Side-chain replacements in an antibody Fv against a MoaD/ThiS family protein

How can antibody loops cover a surface where greasy side chains, charges of both signs and exposed backbone lie close together? That was the problem posed by this site, spread over the strands and loops of a MoaD/ThiS family protein from Clostridia. All structures and binding outcomes described here were computed, and none was measured.

Target sequence: MQVEVRLYAYLRDTIPEAKKGPLLVDIPEDSTIGDLLAYLQLPDESNLIVMVDGIRQFNSYPLKNGSRIAIFPPIGGG

Starting Fv: VH: EVQLVESGGGLVQPGGSLRLSCAASGFDLDGYTMHWVRQAPGKGLEWVAGINTGYGSTYYADSVKGRFTISADTSKNTAYLQMNSLRAEDTAVYYCARGINVYVDDFGYWGQGTLVTVSS VL: DIQMTQSPSSLSASVGDRVTITCRASQDISNDEAWYQQKPGKAPKLLISWVIPRGSGVPSRFSGSGSGTDFTLTISSLQPEDFATYYCQQSYEPPLTFGQGTKVEIK

Folding the sequences together gives this model.
Amino acid sequence: MQVEVRLYAYLRDTIPEAKKGPLLVDIPEDSTIGDLLAYLQLPDESNLIVMVDGIRQFNSYPLKNGSRIAIFPPIGGG
Amino acid sequence: EVQLVESGGGLVQPGGSLRLSCAASGFDLDGYTMHWVRQAPGKGLEWVAGINTGYGSTYYADSVKGRFTISADTSKNTAYLQMNSLRAEDTAVYYCARGINVYVDDFGYWGQGTLVTVSS
Amino acid sequence: DIQMTQSPSSLSASVGDRVTITCRASQDISNDEAWYQQKPGKAPKLLISWVIPRGSGVPSRFSGSGSGTDFTLTISSLQPEDFATYYCQQSYEPPLTFGQGTKVEIK
């Protein structure tokens, strides 16, 4: 399945292609947010804020084909 | 339930000062950006000022720089707009708006607006 | 500063019409663009942004598209409650800016 992923703030620096808008990411069917974060090699999942189609979700949330996923650094760290 | 309630609008003479308040409930200010957006009678929307409560940064439209100051008091869960050296062209309904979080300034929540009239 | 240019400034349409409103940014704003609906005497309401593909209570007849500099709001079948003024907005960088608005009126 394919999802759209947008990284914010310093997270864009971990993936060069993320500088300009959303990434199209191909992942296995029934992948979760946790699986996506691991696939992208992003920092500790428990600290990131993830919104799926406008709603904040947590790592066990199952993704759907065509989901829009916004990933933010932790809020409040300084 | 998220609510934003503006107050402090009124009639003021050119050169005068006014302080607007935006009382927030249903969320804590320190996790979001807060903004003032104004609308002159019969005109469109104009962003005026924003504050990133997480990083403390403030931002202003060129039309208000040096005259207006945005601030927030997290202990009162309230944002403020101090307006000095008011001009007739500052006449507008002033809306308080909240961004989605400290990184995204899409305005999902708005107050009802408070009218500021600057007239001789 | 980033200018947002909406087109058209106003339009007349009938119930059931397909309506398209465009917005052009003066520079690439990635997908940091939002659409708002405003009815007379009311605060604006967020319809669509990239992060919020459909705002709370926003009907599925509203859709947004575009990236970079060119953005479009489409209403697939106009309803009586859709007669309002629509604004685009960039949230890419301060100063945040709105388009001049598009008033949608009954034909």
């Amino acid at each position: 399945m394919q999802v759209e992923v947008r990284l914010y703030a310093y997270l864009r620096d971990t993936i060069p292609e993320a500088k300009k808008g959303p990434l199209l990411v191909d992942i296995p069917e029934d992948s979760t947010i946790g699986d996506l974060l691991a696939y992208l090699q992003l920092p500790d999942e428990s600290n990131l804020i993830v919104m799926v189609d406008g709603i904040r979700q947590f790592n066990s949330y199952p993704l759907k084909n065509g989901s829009r996923i916004a990933i933010f650094p932790p809020i409040g760290g300084g | 339930e998220v609510q934003l309630v503006e107050s402090g609008g009124g009639l003021v003479q050119p050169g005068g000062s006014l302080r607007l308040s935006c009382a927030a409930s249903g969320f804590d200010l320190d996790g979001y950006t807060m903004h003032w957006v104004r609308q002159a009678p019969g005109k469109g929307l104009e962003w005026v000022a924003g504050i990133n409560t997480g990083y403390g940064s403030t931002y202003y439209a060129d039309s208000v720089k040096g005259r207006f100051t945005i601030s927030a008091d997290t202990s009162k869960n309230t944002a403020y707009l101090q307006m000095n050296s008011l001009r007739a062209e500052d006449t507008a309904v002033y809306y308080c708006a909240r961004g989605i979080n400290v990184y995204v300034d899409d305005f999902g929540y708005w107050g009802q607006g408070t009218l500021v009239t600057v007239s001789s | 500063d980033i200018q947002m240019t909406q087109s058209p400034s106003s339009l007349s349409a009938s119930v059931g019409d397909r309506v398209t409103i465009t917005c052009r940014a003066s520079q690439d704003i990635s997908n940091d663009e939002a659409w708002y609906q405003q009815k007379p005497g009311k605060a604006p309401k967020l319809l669509i942004s990239w992060v919020i593909p459909r705002g709370s209570g926003v009907p599925s007849r509203f859709s947004g598209s575009g990236s970079g500099t060119d953005f479009t709001l489409t209403i697939s079948s106009l309803q009586p409650e859709d007669f309002a003024t629509y604004y685009c907005q960039q949230s890419y960088e301060p100063p945040l800016t709105f388009g001049q608005g598009t008033k949608v009126e009954i034909k």

Residues are numbered sequentially along each chain, without an antibody numbering scheme. Binder residues are marked VH or VL.

In the starting model, VH CDR-H3 lay against the target's Y8, A9, M51 and the stretch from F72 to I75. VL CDR-L1 met the target's R6 and P22, while CDR-L2 reached across the strands to the target's D53 and G54. Each variant was made from the best design so far and compared with it.

A first look at VH I100V suggested a large loss of predicted binding. The isoleucine, in CDR-H3, had packed against the target's M51, and with valine the Fv could not be placed reliably. Valine is also branched and nonpolar but is one carbon shorter, so the lost reach may have mattered.

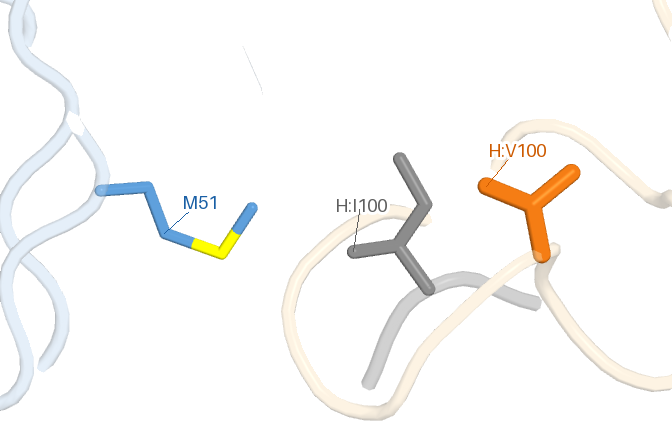
VH I100V beside the target's M51, with the old side chain gray, the new one orange and target residues blue, as in the other close-ups. Here and below, any dashes link polar atoms that lie close in one sampled model; only those that persist from model to model count as bonds in the text.

With VL I52L, the modelled hold on the target became looser. Both isomers rested against the target's G54 from CDR-L2, and neighbouring VL V51 even gained contacts with the target's Y8 and F72. The contacts did not explain the loss, and extra packing was evidently no guarantee of a better prediction.

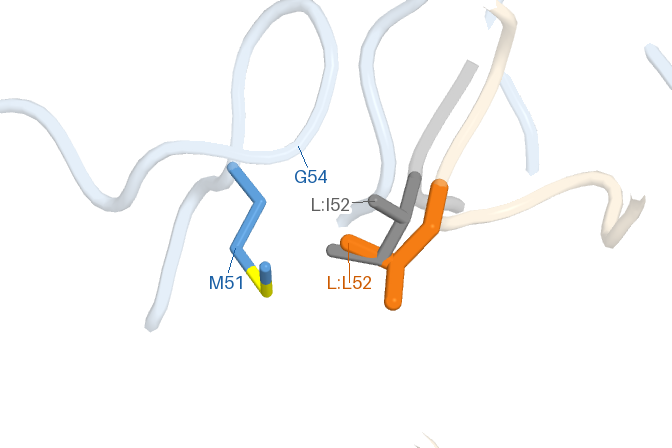
VL I52L with the target's M51 and G54.

Compared with the best design so far, VH Y103I showed a large loss of predicted affinity. This CDR-H3 tyrosine had lain against the target's A9, F72, P73 and I75 and hydrogen-bonded to the backbone of P74. The variant had no dependable binding position. Isoleucine kept the nonpolar character but probably could not replace a flat ring with a polar tip.

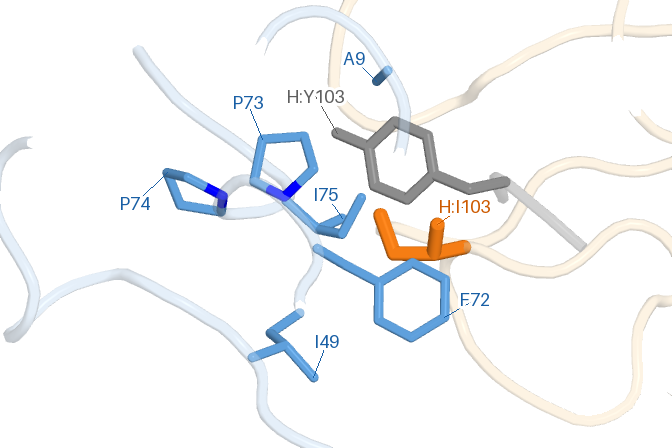
VH Y103I with the target's A9, I49 and F72 to I75.

For VH Y103T, binding was expected to fall sharply. Again the model settled on no clear arrangement. Threonine has a hydroxyl, but holds it close to the main chain, so it was unlikely to reach the target's P74 or cover the surrounding nonpolar patch as tyrosine had.

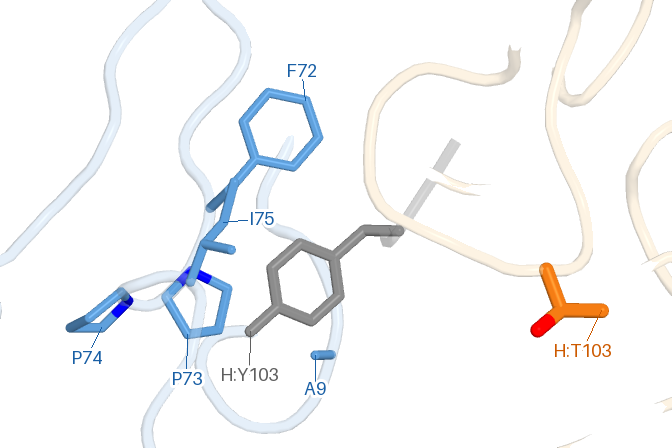
VH Y103T laid onto the earlier design's pose, with the target's A9 and F72 to I75.

VL D32Q appeared to hurt predicted binding badly. The aspartate, in CDR-L1, had formed a salt bridge with the target's R6, and the glutamine variant could not be docked with any certainty. Glutamine is both neutral and longer, so either charge or fit could have been responsible.

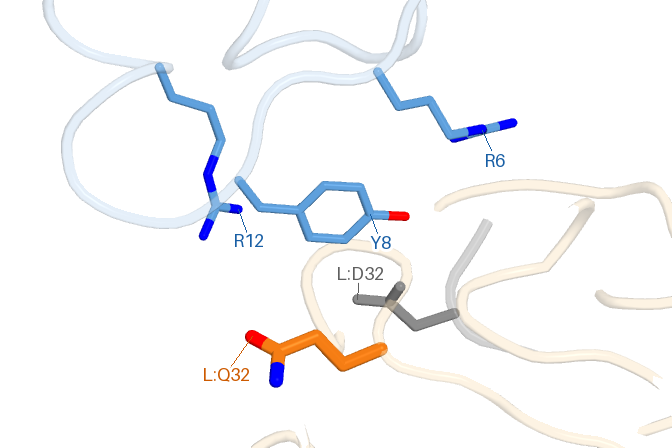
VL D32Q with the target's R6, Y8 and R12.

Next door, VL N31Q left the computed hold about as tight as before, and asparagine was retained. Both amides packed against the target's P22, although the hydrogen bond from VL S30 to the target's R6 disappeared in the variant. The position seemed to have room for a longer side chain, with no net benefit from a longer amide.

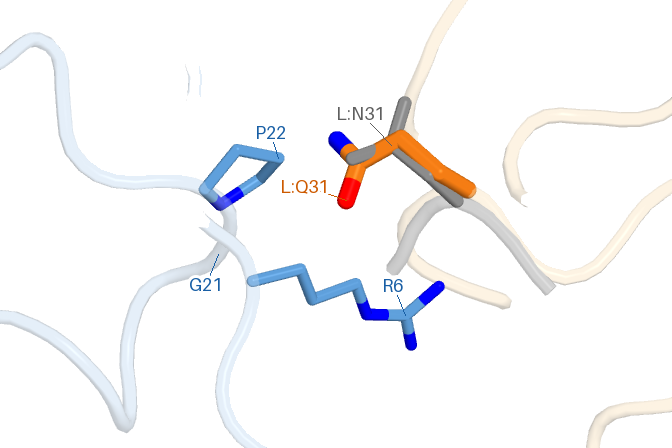
VL N31Q with the target's R6, G21 and P22.

The binder carrying VH I100P had far lower predicted affinity than the best design so far. No trustworthy pose replaced the one in which isoleucine met the target's M51. Like valine, proline has less reach, and its constraint on the backbone may also have distorted CDR-H3.

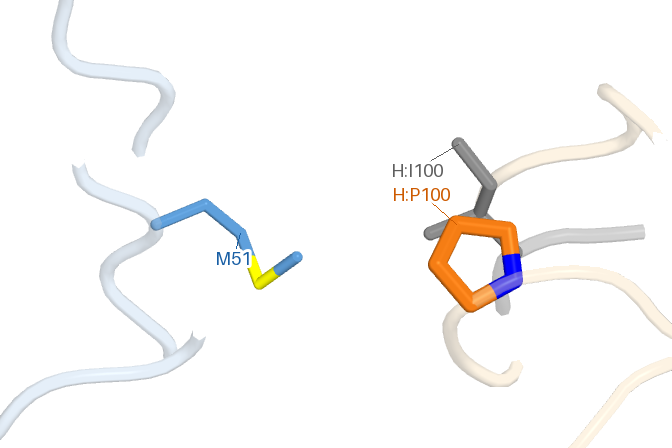
VH I100P with the target's M51.

The model expected a steep drop in binding for VL D32E. The negative charge that had paired with the target's R6 was preserved, yet the placement of the Fv became uncertain. Taken with the glutamine result, this suggested that charge alone was insufficient and that aspartate's short length suited the space.

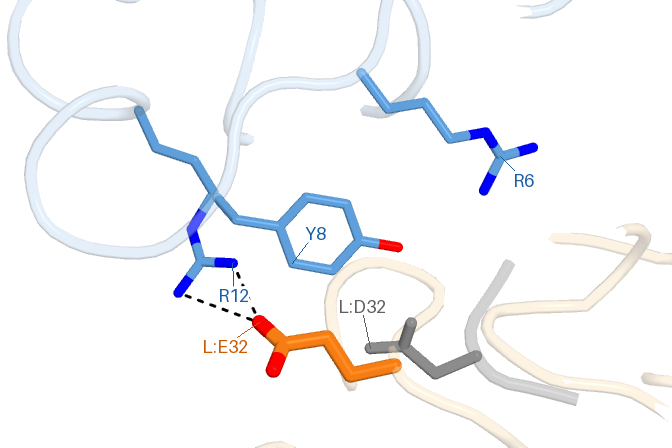
VL D32E with the target's R6, Y8 and R12.

VL W50E looked very damaging to predicted binding. The CDR-L2 tryptophan had spread over the target's E4, R6, P22, R68, I69 and A70, and glutamate gave no well-defined complex. An acid might seem a natural partner for arginines, but a broad indole can lie along their flat guanidinium groups and aliphatic stems. Glutamate gave up that surface and may also have been repelled by the target's E4.

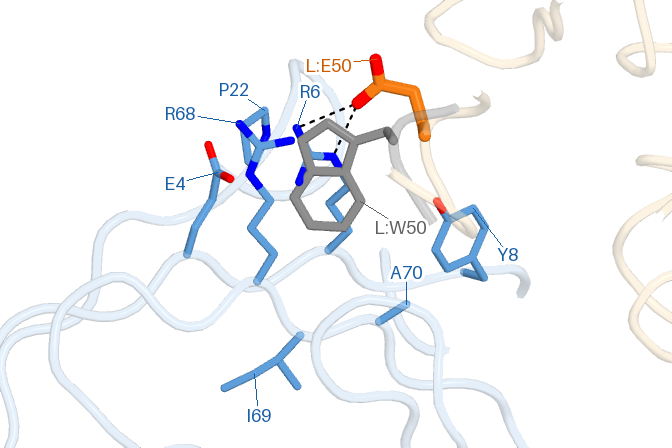
VL W50E with the target's E4, R6, Y8, P22 and R68 to A70.

With VL W50M, the modelled grip was also much looser, and the binding position remained unresolved. Methionine is nonpolar and brings no charge conflict, so the likelier shortcoming shared by both replacements was the absence of a wide, rigid ring across the target's strands.

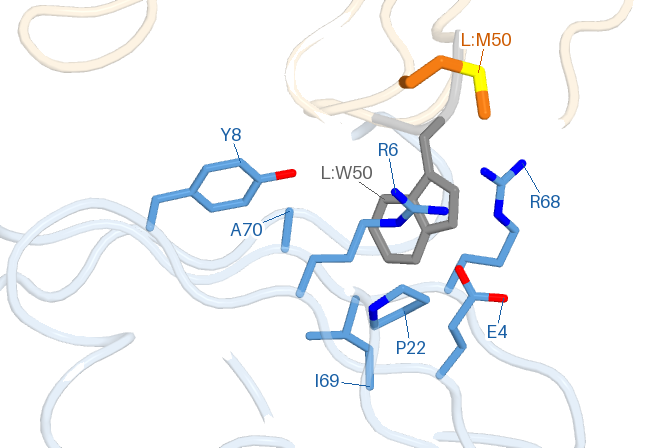
VL W50M with the target's E4, R6, Y8, P22 and R68 to A70.

Relative to the best design so far, VH Y103W lost a great deal of predicted affinity. The model could not seat this variant convincingly. Tryptophan is aromatic and can donate a hydrogen bond, but its bulk and differently placed donor may have fitted poorly where tyrosine had met the target's F72, P73 and P74.

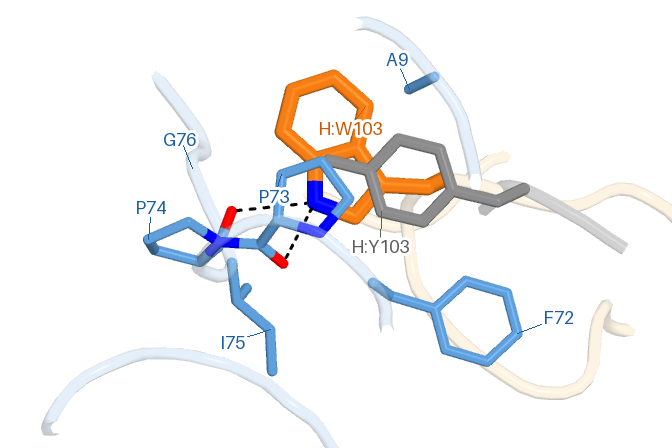
VH Y103W with the target's A9 and F72 to G76.

For VH Y103F, the prediction was likewise for binding to fall a long way. Only the hydroxyl was removed, yet no reliable pose remained. This pointed to the hydrogen bond with the target's P74 backbone as important. All the replacements at this position were consistent with a need for both tyrosine's ring and its precisely placed hydroxyl.

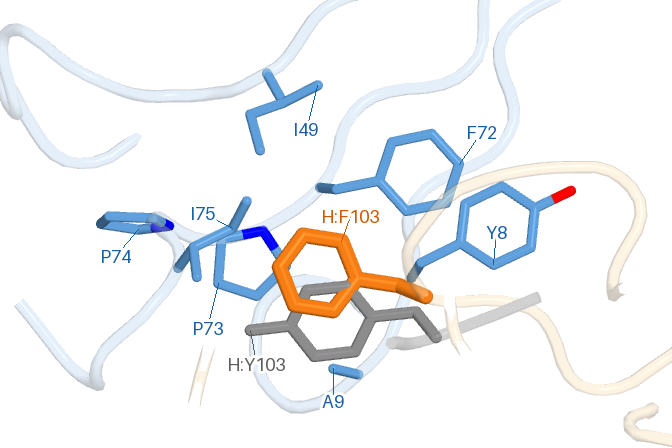
VH Y103F with the target's Y8, A9, I49 and F72 to I75.

VL P53G seemed to weaken predicted binding. The proline had packed against the target's D53 and R68, whereas the glycine variant's position was in doubt. Glycine removed the packing surface and probably made CDR-L2 more flexible, close to where VL V51 had made a backbone-to-backbone hydrogen bond with the target's G54.

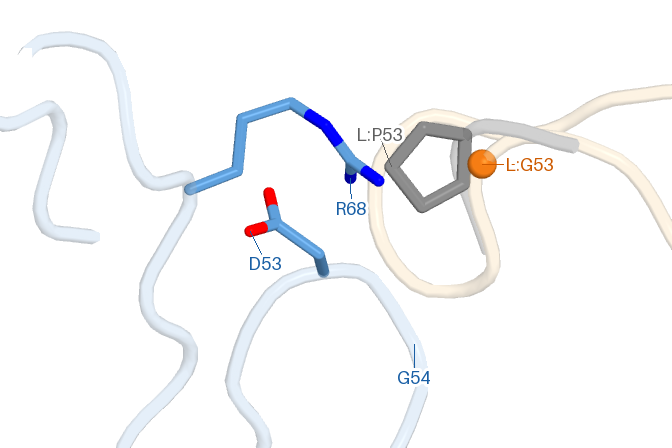
VL P53G with the target's D53, G54 and R68.

VL S30D tightened the modelled hold, and this variant became the best design so far. Serine, in CDR-L1, had offered a hydrogen bond to the target's R6. Aspartate formed a salt bridge with that arginine, packed against the target's K20 and hydrogen-bonded to the backbone of G21. A short carboxylate plausibly suited this basic corner because it could engage the strand and the adjacent loop at once.

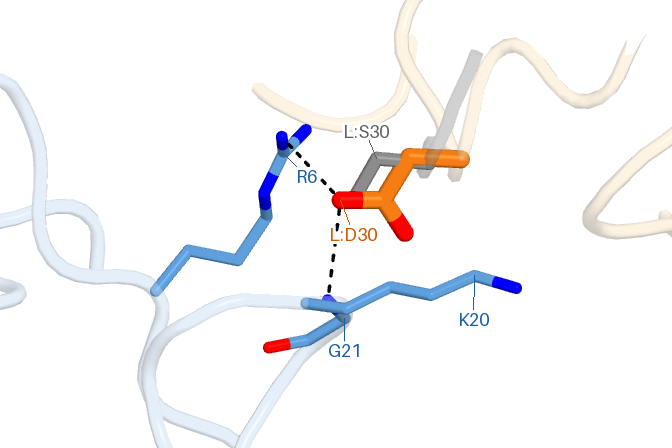
VL S30D with the target's R6, K20 and G21.

Against the design carrying VL S30D, adding VL N31L brought a gain in predicted affinity, and both replacements were carried forward. Asparagine had touched only the target's P22, while leucine packed against R6, G21 and P22. Since glutamine had made little difference, albeit before VL S30D was present, the benefit probably came from a branched nonpolar surface rather than from size alone.

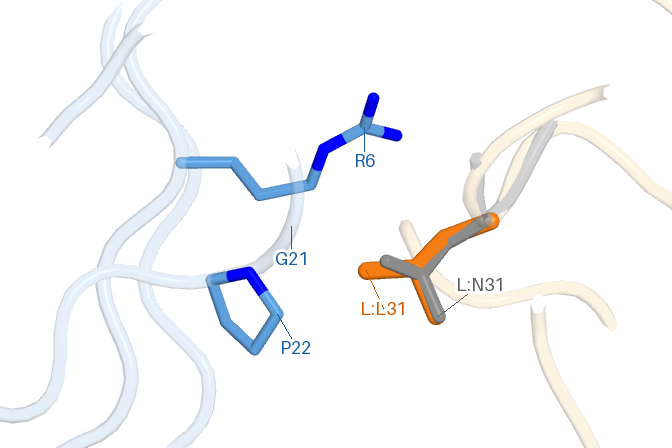
VL N31L with the target's R6, G21 and P22.

For VL E33L, binding was expected to decline severely. The glutamate had made no consistent contact with the target, yet the leucine variant lacked a credible docking position. Interface contacts did not account for this, though an effect on the shape of CDR-L1, next to VL D32, was possible.

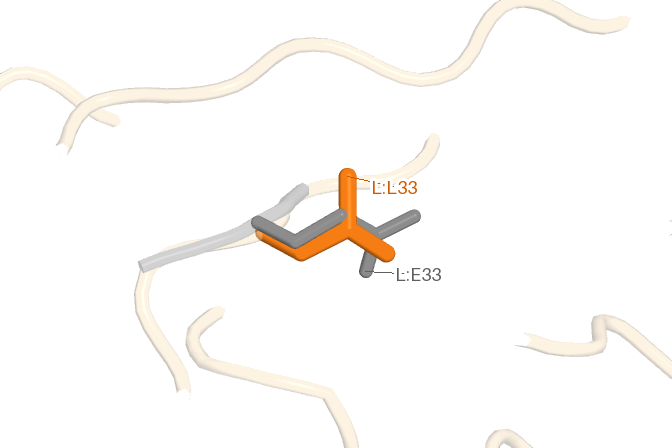
VL E33L laid onto the earlier design's pose, with no target residue close enough to be drawn.

VH S57E appeared roughly neutral for predicted binding and was not kept. Neither serine nor glutamate at this CDR-H2 position made a lasting contact with the target, so the added charge presumably had no partner.

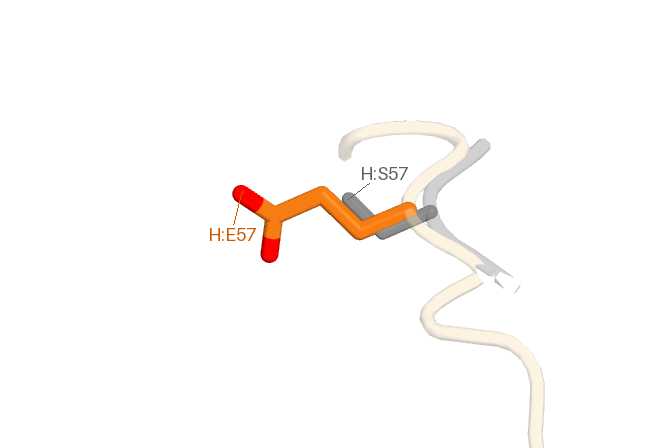
VH S57E, with no target residue near enough to be shown.

With VH D106E, the computed hold was neither appreciably tighter nor looser, and aspartate stayed. Although in CDR-H3, neither acid engaged the target consistently. The same lengthening that had been so costly at VL D32 was tolerated here, probably because no bridge to the target depended on it.

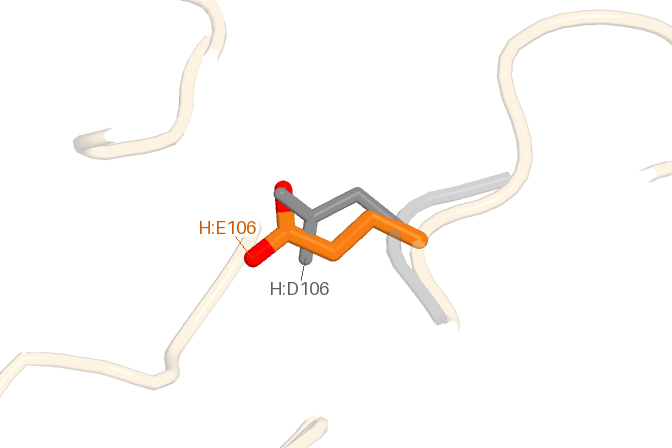
VH D106E, with no target residue within drawing range.

The best design overall carried VL S30D/N31L and an unchanged VH. Its predicted binding was far better than that of the starting Fv, although confidence in the modelled interface was only moderate. That model also showed a salt bridge from VL D28 to the target's K20. The starting contacts of VH V102 and Y103 with the target's I75, and of VL W50 with the target's P22 and A70, were no longer seen.

Final Fv: VH: EVQLVESGGGLVQPGGSLRLSCAASGFDLDGYTMHWVRQAPGKGLEWVAGINTGYGSTYYADSVKGRFTISADTSKNTAYLQMNSLRAEDTAVYYCARGINVYVDDFGYWGQGTLVTVSS VL: DIQMTQSPSSLSASVGDRVTITCRASQDIDLDEAWYQQKPGKAPKLLISWVIPRGSGVPSRFSGSGSGTDFTLTISSLQPEDFATYYCQQSYEPPLTFGQGTKVEIK

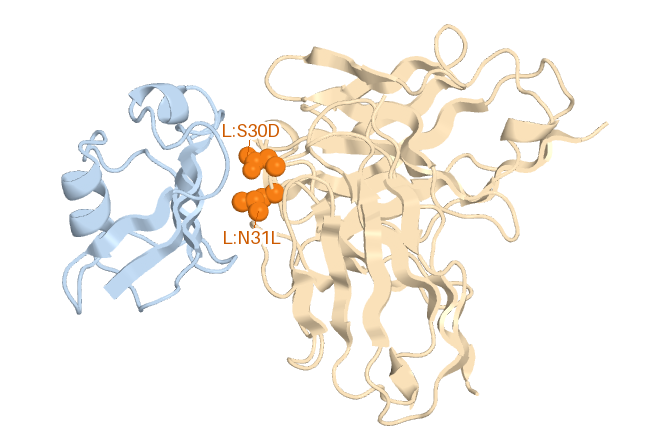
The whole final complex, with the target pale blue, the binder pale orange and side chains that differ from the start as orange spheres.

For this target, the predictions favored short acids at VL 30 and VL 32, both paired with the target's R6, and leucine at VL 31 against the target's G21–P22 loop. They favored tryptophan at VL 50 across the strands, with isoleucine at VL 52 and proline at VL 53 beside the target's D53–G54 loop. In CDR-H3, they favored isoleucine at VH 100 against the target's M51, and tyrosine at VH 103, able both to pack on the target's F72 and P73 and to hydrogen-bond to its P74 backbone. VH N101, VH V104 and VL V51 also lined the interface but were never varied.

The predictions argued against shortening VH I100, lengthening VL D32, removing the rings of VL W50 or P53, or treating other aromatics as equivalent to VH Y103. Even conservative replacements at these contacts were costly, as was putting leucine in place of VL E33, which had no steady contact of its own. Acidic replacements at VH 57 and VH 106 offered nothing. The predicted gains came from giving small polar residues in CDR-L1 side chains better matched to the target's R6 and its K20–P22 loop.